Engineer: What is the target?

Analyst: A D,D-heptose 1,7-bisphosphate phosphatase from an unclassified Oleiphilus, possibly just one domain of it.

Engineer: And the site?

Analyst: A patch of loops and short helical stretches, with both charged and aromatic side chains. Every structure and binding outcome here comes from computation, with no experiment behind it.

Engineer: The target sequence is MTTPTRKALLLDRDGVINVNHGYVHRQEDCDFVDGIFDLCKEAQRKSYAIIIVTNQSGIARKYYDEATFQSFTHWIESMFSKQGIRVQHTYHCPHHPKFSQPCTCRKPRPGMITKATRDFKLRLAESILVGDSSSDVSVARTAGVGKAVLFKDPNVHSAHRSRIFPELYLEKSKRFYKTRSLSSVTRLL

The starting antibody Fv, numbered sequentially along each chain, is VH: QVQLVQSGAEVKKPGASVKVSCRASGYTYTSNFISWVRQAPGQGLEWMGWIHEKYGFTDYSQKLQGRVTMTTDTSTNTVYMELRTLQSDDTAVYYCARKVYIPIGGGGYREELVWGQGTTVTVSS VL: DVVMTQSPLSLPVTLGQPASISCRSSQSLQEPSGESYLNWFQQGPGQSPRRLIYKASNRDSGVPDRFSGSGSGTDFTLKISRVEAEDVGVYYCMQSLQLPYTFGGGTKVEIK

A model of the two together, with the target as the first chain:
């Protein structure tokens, strides 16, 4: 008898969990994005598994090593745990086309999401992916994730401070949502 | 720009507690750790620990573990450092400090370290 | 804990002349990127500390270019190319590679 099918909140790390200062790998450089813990608490209450999927080309570039990445990841997972949030797993791609061998895991390629689906028996059509880049939207489409959310932090992207657009909206192609507020994503759960 | 303003000087007796505040003002759209550093008269600097200004995550130096508690009040953008069971060698100036990342064009950041003005705590019988 | 050792303890200087302060750590402060997490601070009489240098050689904004940092791994140097009157005070190194952050014992710079 297999484990029941689970829905997931799939999260990019840089730009979604922590502000992207460039190759963040140290506690002192980790600025948590506003609303990330509240989003994850609500998703967990609604029976979403919390899973991180992150490109980490800093490893291929030798800016930090695997041990440093794992230490920082365990610290992040501990901070989530202190907020009552269980991160089921963090999947990472240590590769970059210019600095390492070809791979299937670097977003927009779906290798990390395919592995997470197998490991946790995910129902991707009922799952949500939140990222800050076009590669996150693309991987959600390729992997068959039901909802893709492109988050643009207004504190980094000044064009999104305008009130011309709704805080959360379905992009005109109807293929992904855009938001300037992580807390607004709770409306999609 | 971020400014850190601390509470005023305090005089305490041995065995008492002190609670020092550090209020951040200026642009605070991101959140980060605030460090506490102390300096006894005529002595060097000692890192005491830090607290995340929004979520209250803490790490304390092992020397002070069990005697120090840091808390945060996000409604006033204020963190607090409480040191208990004071002894005379806790007489010091207590500083808060915060790293600030300031975005620049091209996706990069400039880094600054901002300090509070210091709070003198005197422990005497 | 990483032990930071400064020398000299006291440094009498002549205005307009160079000055140099050494800092040694009990273990390497270097990451795979080649960066060393060593900071230099200046504290004038009665003042809060001010950071001069971070990551061994980077000046904070507003720090005069007569201050420079060098070194990597375990051995670091702060140099003042021409000492000015406002440079008096105590200088501290600090490692920020790992918790707990730790300071050197300080070097008092004073005009002869």

The first step is heavy K99H. What does that lysine touch?

Analyst: From CDR-H3, it forms salt bridges with target Glu28 and Asp29. The mutation is predicted to be deleterious. Histidine holds no steady contact, probably because it is shorter and mostly uncharged, a poor partner for two carboxylates.

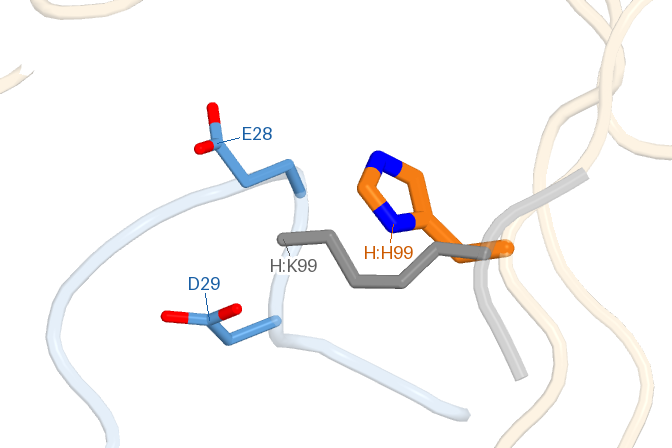
Heavy K99H beside target Glu28 and Asp29, with the old side chain in gray, the new one in orange and target residues in blue. These views use one predicted model apiece and draw its polar contacts as dashes; the discussion ignores those that don't recur across predictions.

Engineer: What about heavy Y27Q, in CDR-H1?

Analyst: Tyr27 only grazes target Arg161. The change is predicted to be neutral, so the starting design remains the running best. Glutamine makes no lasting contact, and heavy Asn32 now hydrogen-bonds to target Asp31 through its backbone. The ring apparently adds little to the interface.

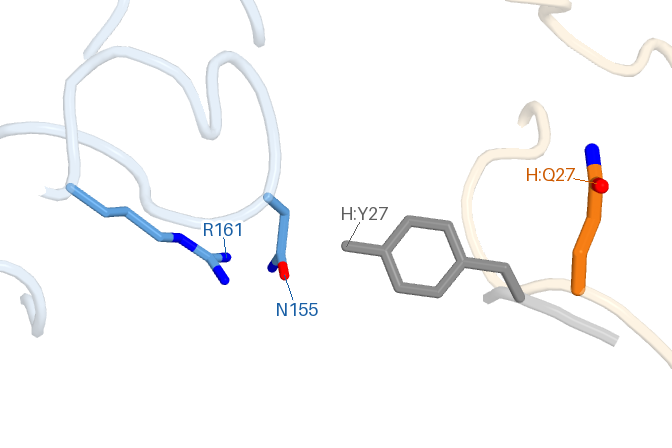
Heavy Y27Q with target Asn155 and Arg161.

Engineer: How do heavy F33Y, F57Y and K99T fare together?

Analyst: Phe33 rests on target Trp75, Phe57 in CDR-H2 lies against Phe37, Met79, Lys82 and Gln83, and Lys99 has its salt bridges. This step is predicted to be strongly deleterious. The complex cannot be modelled with confidence, so there are no new contacts to interpret. Losing the lysine's charge is a plausible cause, as with histidine, but either added hydroxyl could also contribute.

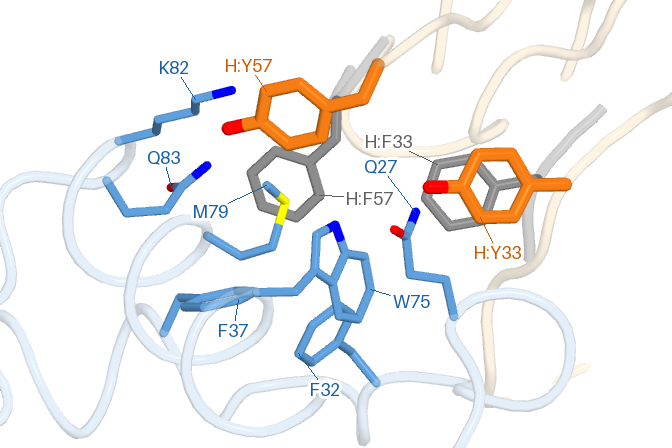
Heavy F57Y and F33Y with target residues including Phe37, Trp75 and Met79.

Engineer: What happens with light Y37F?

Analyst: This CDR-L1 tyrosine packs against target Arg26. Removing its hydroxyl is predicted to be neutral, and the tyrosine stays. Phenylalanine makes the same contact, which suggests that the ring does the work.

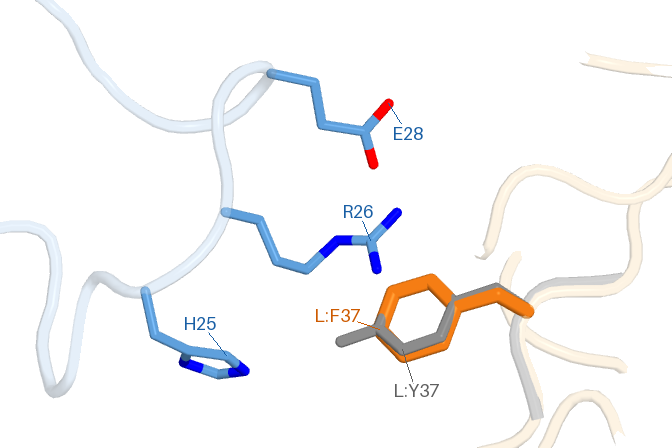
Light Y37F with target His25, Arg26 and Glu28.

Engineer: And heavy F57S?

Analyst: That removes the ring lying against target Phe37, Met79, Lys82 and Gln83. The step is predicted to be neutral and is not carried forward. Serine reaches only Met79, and heavy Trp50 and light Pro32 each lose a contact. However, heavy Tyr29, Ser31 and Asn32 gain hydrogen bonds to the backbone of target Asp34, Phe32 and Glu28, respectively. Those may offset the lost packing.

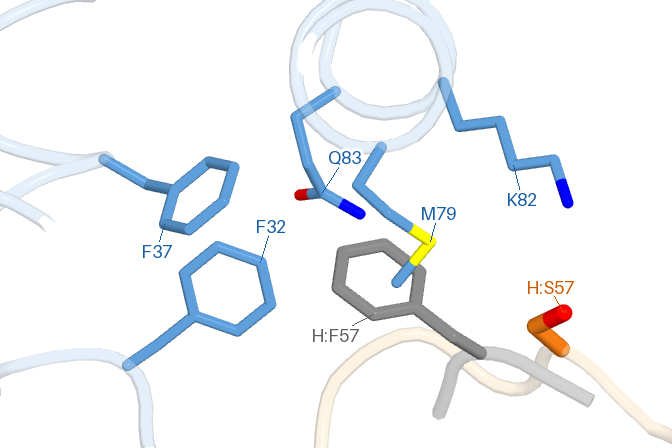
Heavy F57S with target Phe32, Phe37, Met79, Lys82 and Gln83.

Engineer: What does heavy S31T do?

Analyst: Ser31, in CDR-H1, brushes target Asp31 and Phe32. The mutation is predicted to be neutral, so serine stays. Threonine touches the same pair just as lightly, and its extra methyl seems to find nothing to fill.

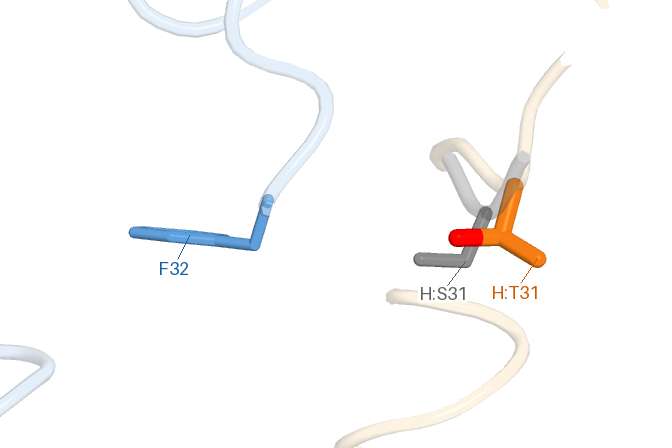
Heavy S31T near target Phe32.

Engineer: Suppose heavy F57T, heavy Y101V and light S33P come together.

Analyst: Phe57 has the packing just described. Heavy Tyr101, in CDR-H3, leans on target His21 and hydrogen-bonds to Asp29, while light Ser33 touches Tyr63. The combination is predicted to be deleterious. Thr57 keeps only Met79, and Val101 keeps His21 but cannot bond to Asp29. Heavy Lys99 trades its salt bridge with Glu28 for a hydrogen bond to that residue's backbone. Added packing, from light Pro33 on target Lys62 and Tyr64 and heavy Tyr55 on Met79 and Gln83, does not rescue the design. Weaker pairing with the acidic residues may be responsible, but no single mutation can be blamed.

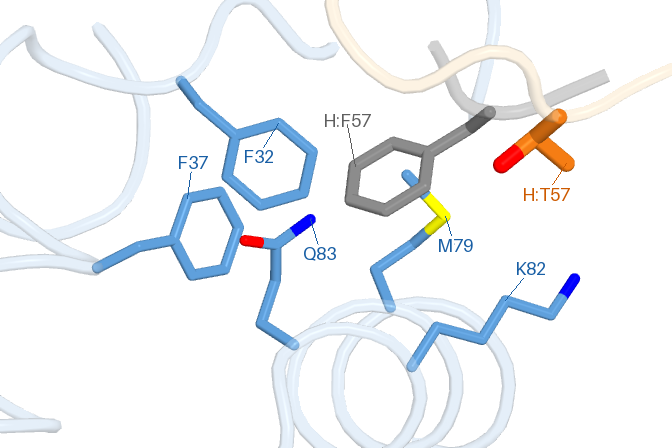
Heavy F57T with target Phe32, Phe37, Met79, Lys82 and Gln83.

Engineer: What about light E31L?

Analyst: Glu31, in CDR-L1, hydrogen-bonds to target His25 and forms a salt bridge with Arg26. Replacing it is predicted to be strongly deleterious, and no reliable binding pose emerges. Leucine can make neither interaction, so the carboxylate probably helps anchor the light chain.

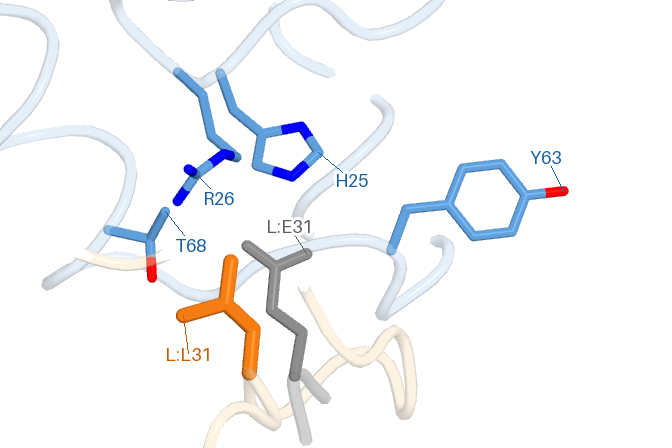
Light E31L with target His25, Arg26, Tyr63 and Thr68.

Engineer: How does heavy F33R fare?

Analyst: Phe33 is the CDR-H1 ring resting on target Trp75. This mutation is predicted to be beneficial, and it joins the running best. Arginine hydrogen-bonds to the backbone of target Gln27 and packs against Glu28. Heavy Ser31 gains a hydrogen bond to target Asp31, while heavy Trp50 loses its packing on Gln27 and Glu28. A long, positively charged hydrogen-bond donor likely suits this acidic stretch, where backbone carbonyls are within reach.

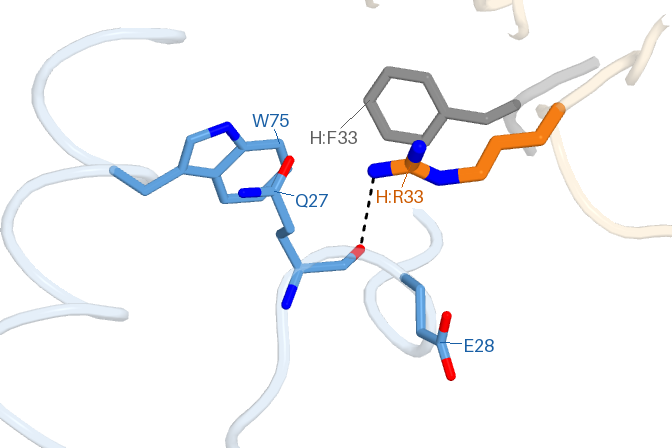
Heavy F33R with target Gln27, Glu28 and Trp75.

Engineer: On that design, what does light S33R do?

Analyst: Light Ser33 sits against target Tyr63. The swap is predicted to be neutral and is left behind. Arginine adds packing on target Tyr23, and light Tyr101 packs on Glu28, but heavy Lys99 loses its salt bridge with Asp29. The gains and the loss may cancel.

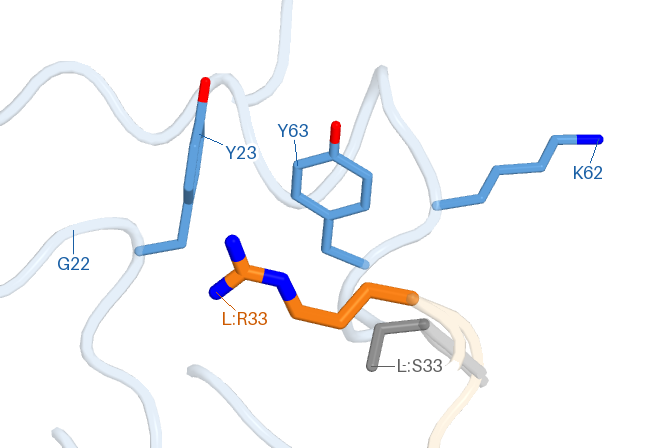
Light S33R with target Gly22, Tyr23, Lys62 and Tyr63.

Engineer: Take heavy Y29S, heavy H52F and light L99F as one step.

Analyst: In the running best, heavy Tyr29 packs on target Val19, His21 and Asn155. Heavy His52, in CDR-H2, grazes Phe32, and light Leu99, in CDR-L3, has no steady contact. Together the mutations are predicted to be beneficial, and all three are carried forward. Heavy Phe52 packs on target Phe32 and Trp75, Ser29 loses contact, and light Phe99 just brushes Gln27. Heavy Thr30 now meets Val19 and heavy Tyr55 meets Phe32, though heavy Ser31 loses its bond to Asp31. A nonpolar ring against two target aromatics is an attractive explanation, but this step does not isolate it.

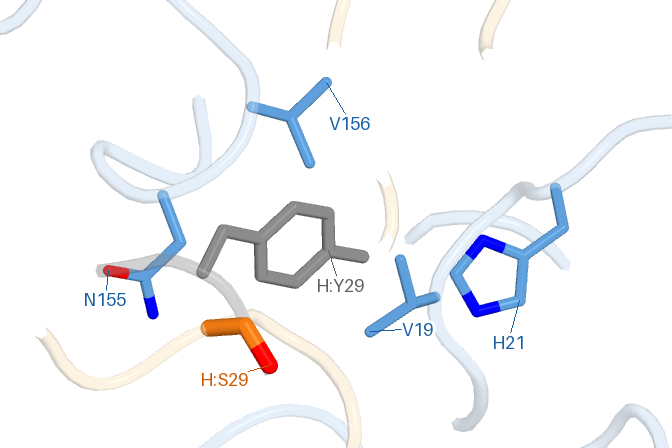
Heavy Y29S with target Val19, His21, Asn155 and Val156.

Engineer: What about light P32I with light F99L?

Analyst: Pro32, in CDR-L1, now makes only glancing contact with target Lys62 and Tyr63, as Phe99 does with Gln27. The pair is predicted to be beneficial and gives a new running best. Ile32 packs on target Tyr64 and Asp65, while the restored Leu99 only skims Gln27 and Glu28. The branched isoleucine may fit that loop better, although the two effects cannot be separated.

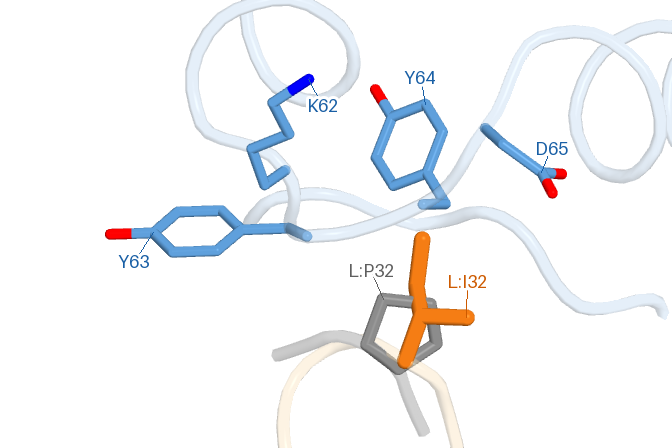
Light P32I with target Lys62, Tyr63, Tyr64 and Asp65.

Engineer: And heavy T28S with heavy N32Y?

Analyst: Both lie in CDR-H1. Thr28 has no steady contact. Asn32 packs on target Asp31, bonds to it through its own backbone, and also hydrogen-bonds to the backbone of Phe32. This step is predicted to be deleterious, so the running best stands. Ser28 stays out of contact, Tyr32 keeps the packing but neither hydrogen bond, and heavy Thr30 loses touch with target Asn155. The bulky ring may disturb a close polar fit.

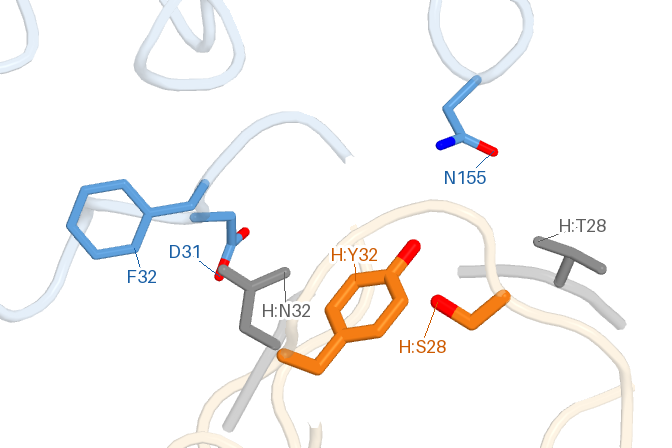
Heavy N32Y and T28S with target Asp31, Phe32 and Asn155.

Engineer: What does heavy T28S do alone?

Analyst: Thr28 again starts without a steady target contact. The mutation is predicted to be neutral, and threonine stays. Serine makes no contact either, which points to N32Y as the likely cause of the previous step's loss.

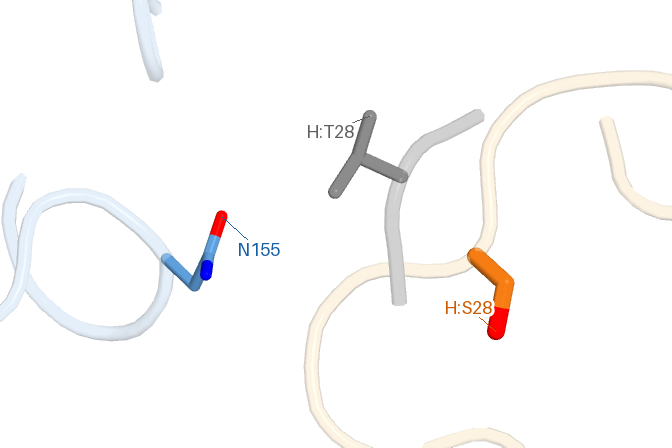
Heavy T28S with target Asn155.

Engineer: Which design is best overall?

Analyst: The one carrying heavy Y29S, F33R and H52F with light P32I. It is predicted to bind far better than the starting design, and its interface is modelled with confidence. Its sequence is VH: QVQLVQSGAEVKKPGASVKVSCRASGYTSTSNRISWVRQAPGQGLEWMGWIFEKYGFTDYSQKLQGRVTMTTDTSTNTVYMELRTLQSDDTAVYYCARKVYIPIGGGGYREELVWGQGTTVTVSS VL: DVVMTQSPLSLPVTLGQPASISCRSSQSLQEISGESYLNWFQQGPGQSPRRLIYKASNRDSGVPDRFSGSGSGTDFTLKISRVEAEDVGVYYCMQSLQLPYTFGGGTKVEIK

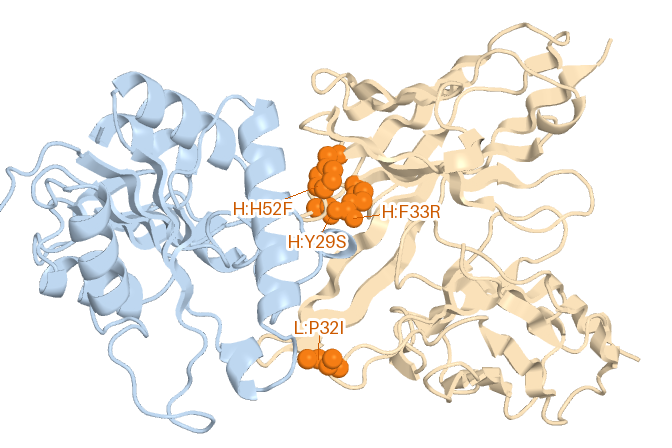
The whole final complex, with the target in pale blue, the binder in pale orange and side chains that differ from the start as orange spheres.

Engineer: So what does this target want from a binder?

Analyst: The predictions favor close polar pairing along target His25 to Phe32. On the heavy chain, that means Lys99 for Asp29, Arg33 for the backbone of Gln27, Glu28 and Cys30, and a compact Asn32 for Asp31 and Phe32. On the light chain, Glu31 bonds to His25, while a ring at position 37 and the backbones of Ser96 and Leu97 hold Arg26.

Around that core they favor nonpolar packing, with heavy Phe52 on target Phe32 and Trp75 and light Ile32 on Tyr64 and Asp65, though each arrives alongside other mutations. Heavy positions 27, 28, 31 and 57 and light position 33 each tolerate a substitution without predicted gain. The changes to avoid are removing the charge at heavy Lys99 or light Glu31 and, probably, putting a bulky ring in place of heavy Asn32.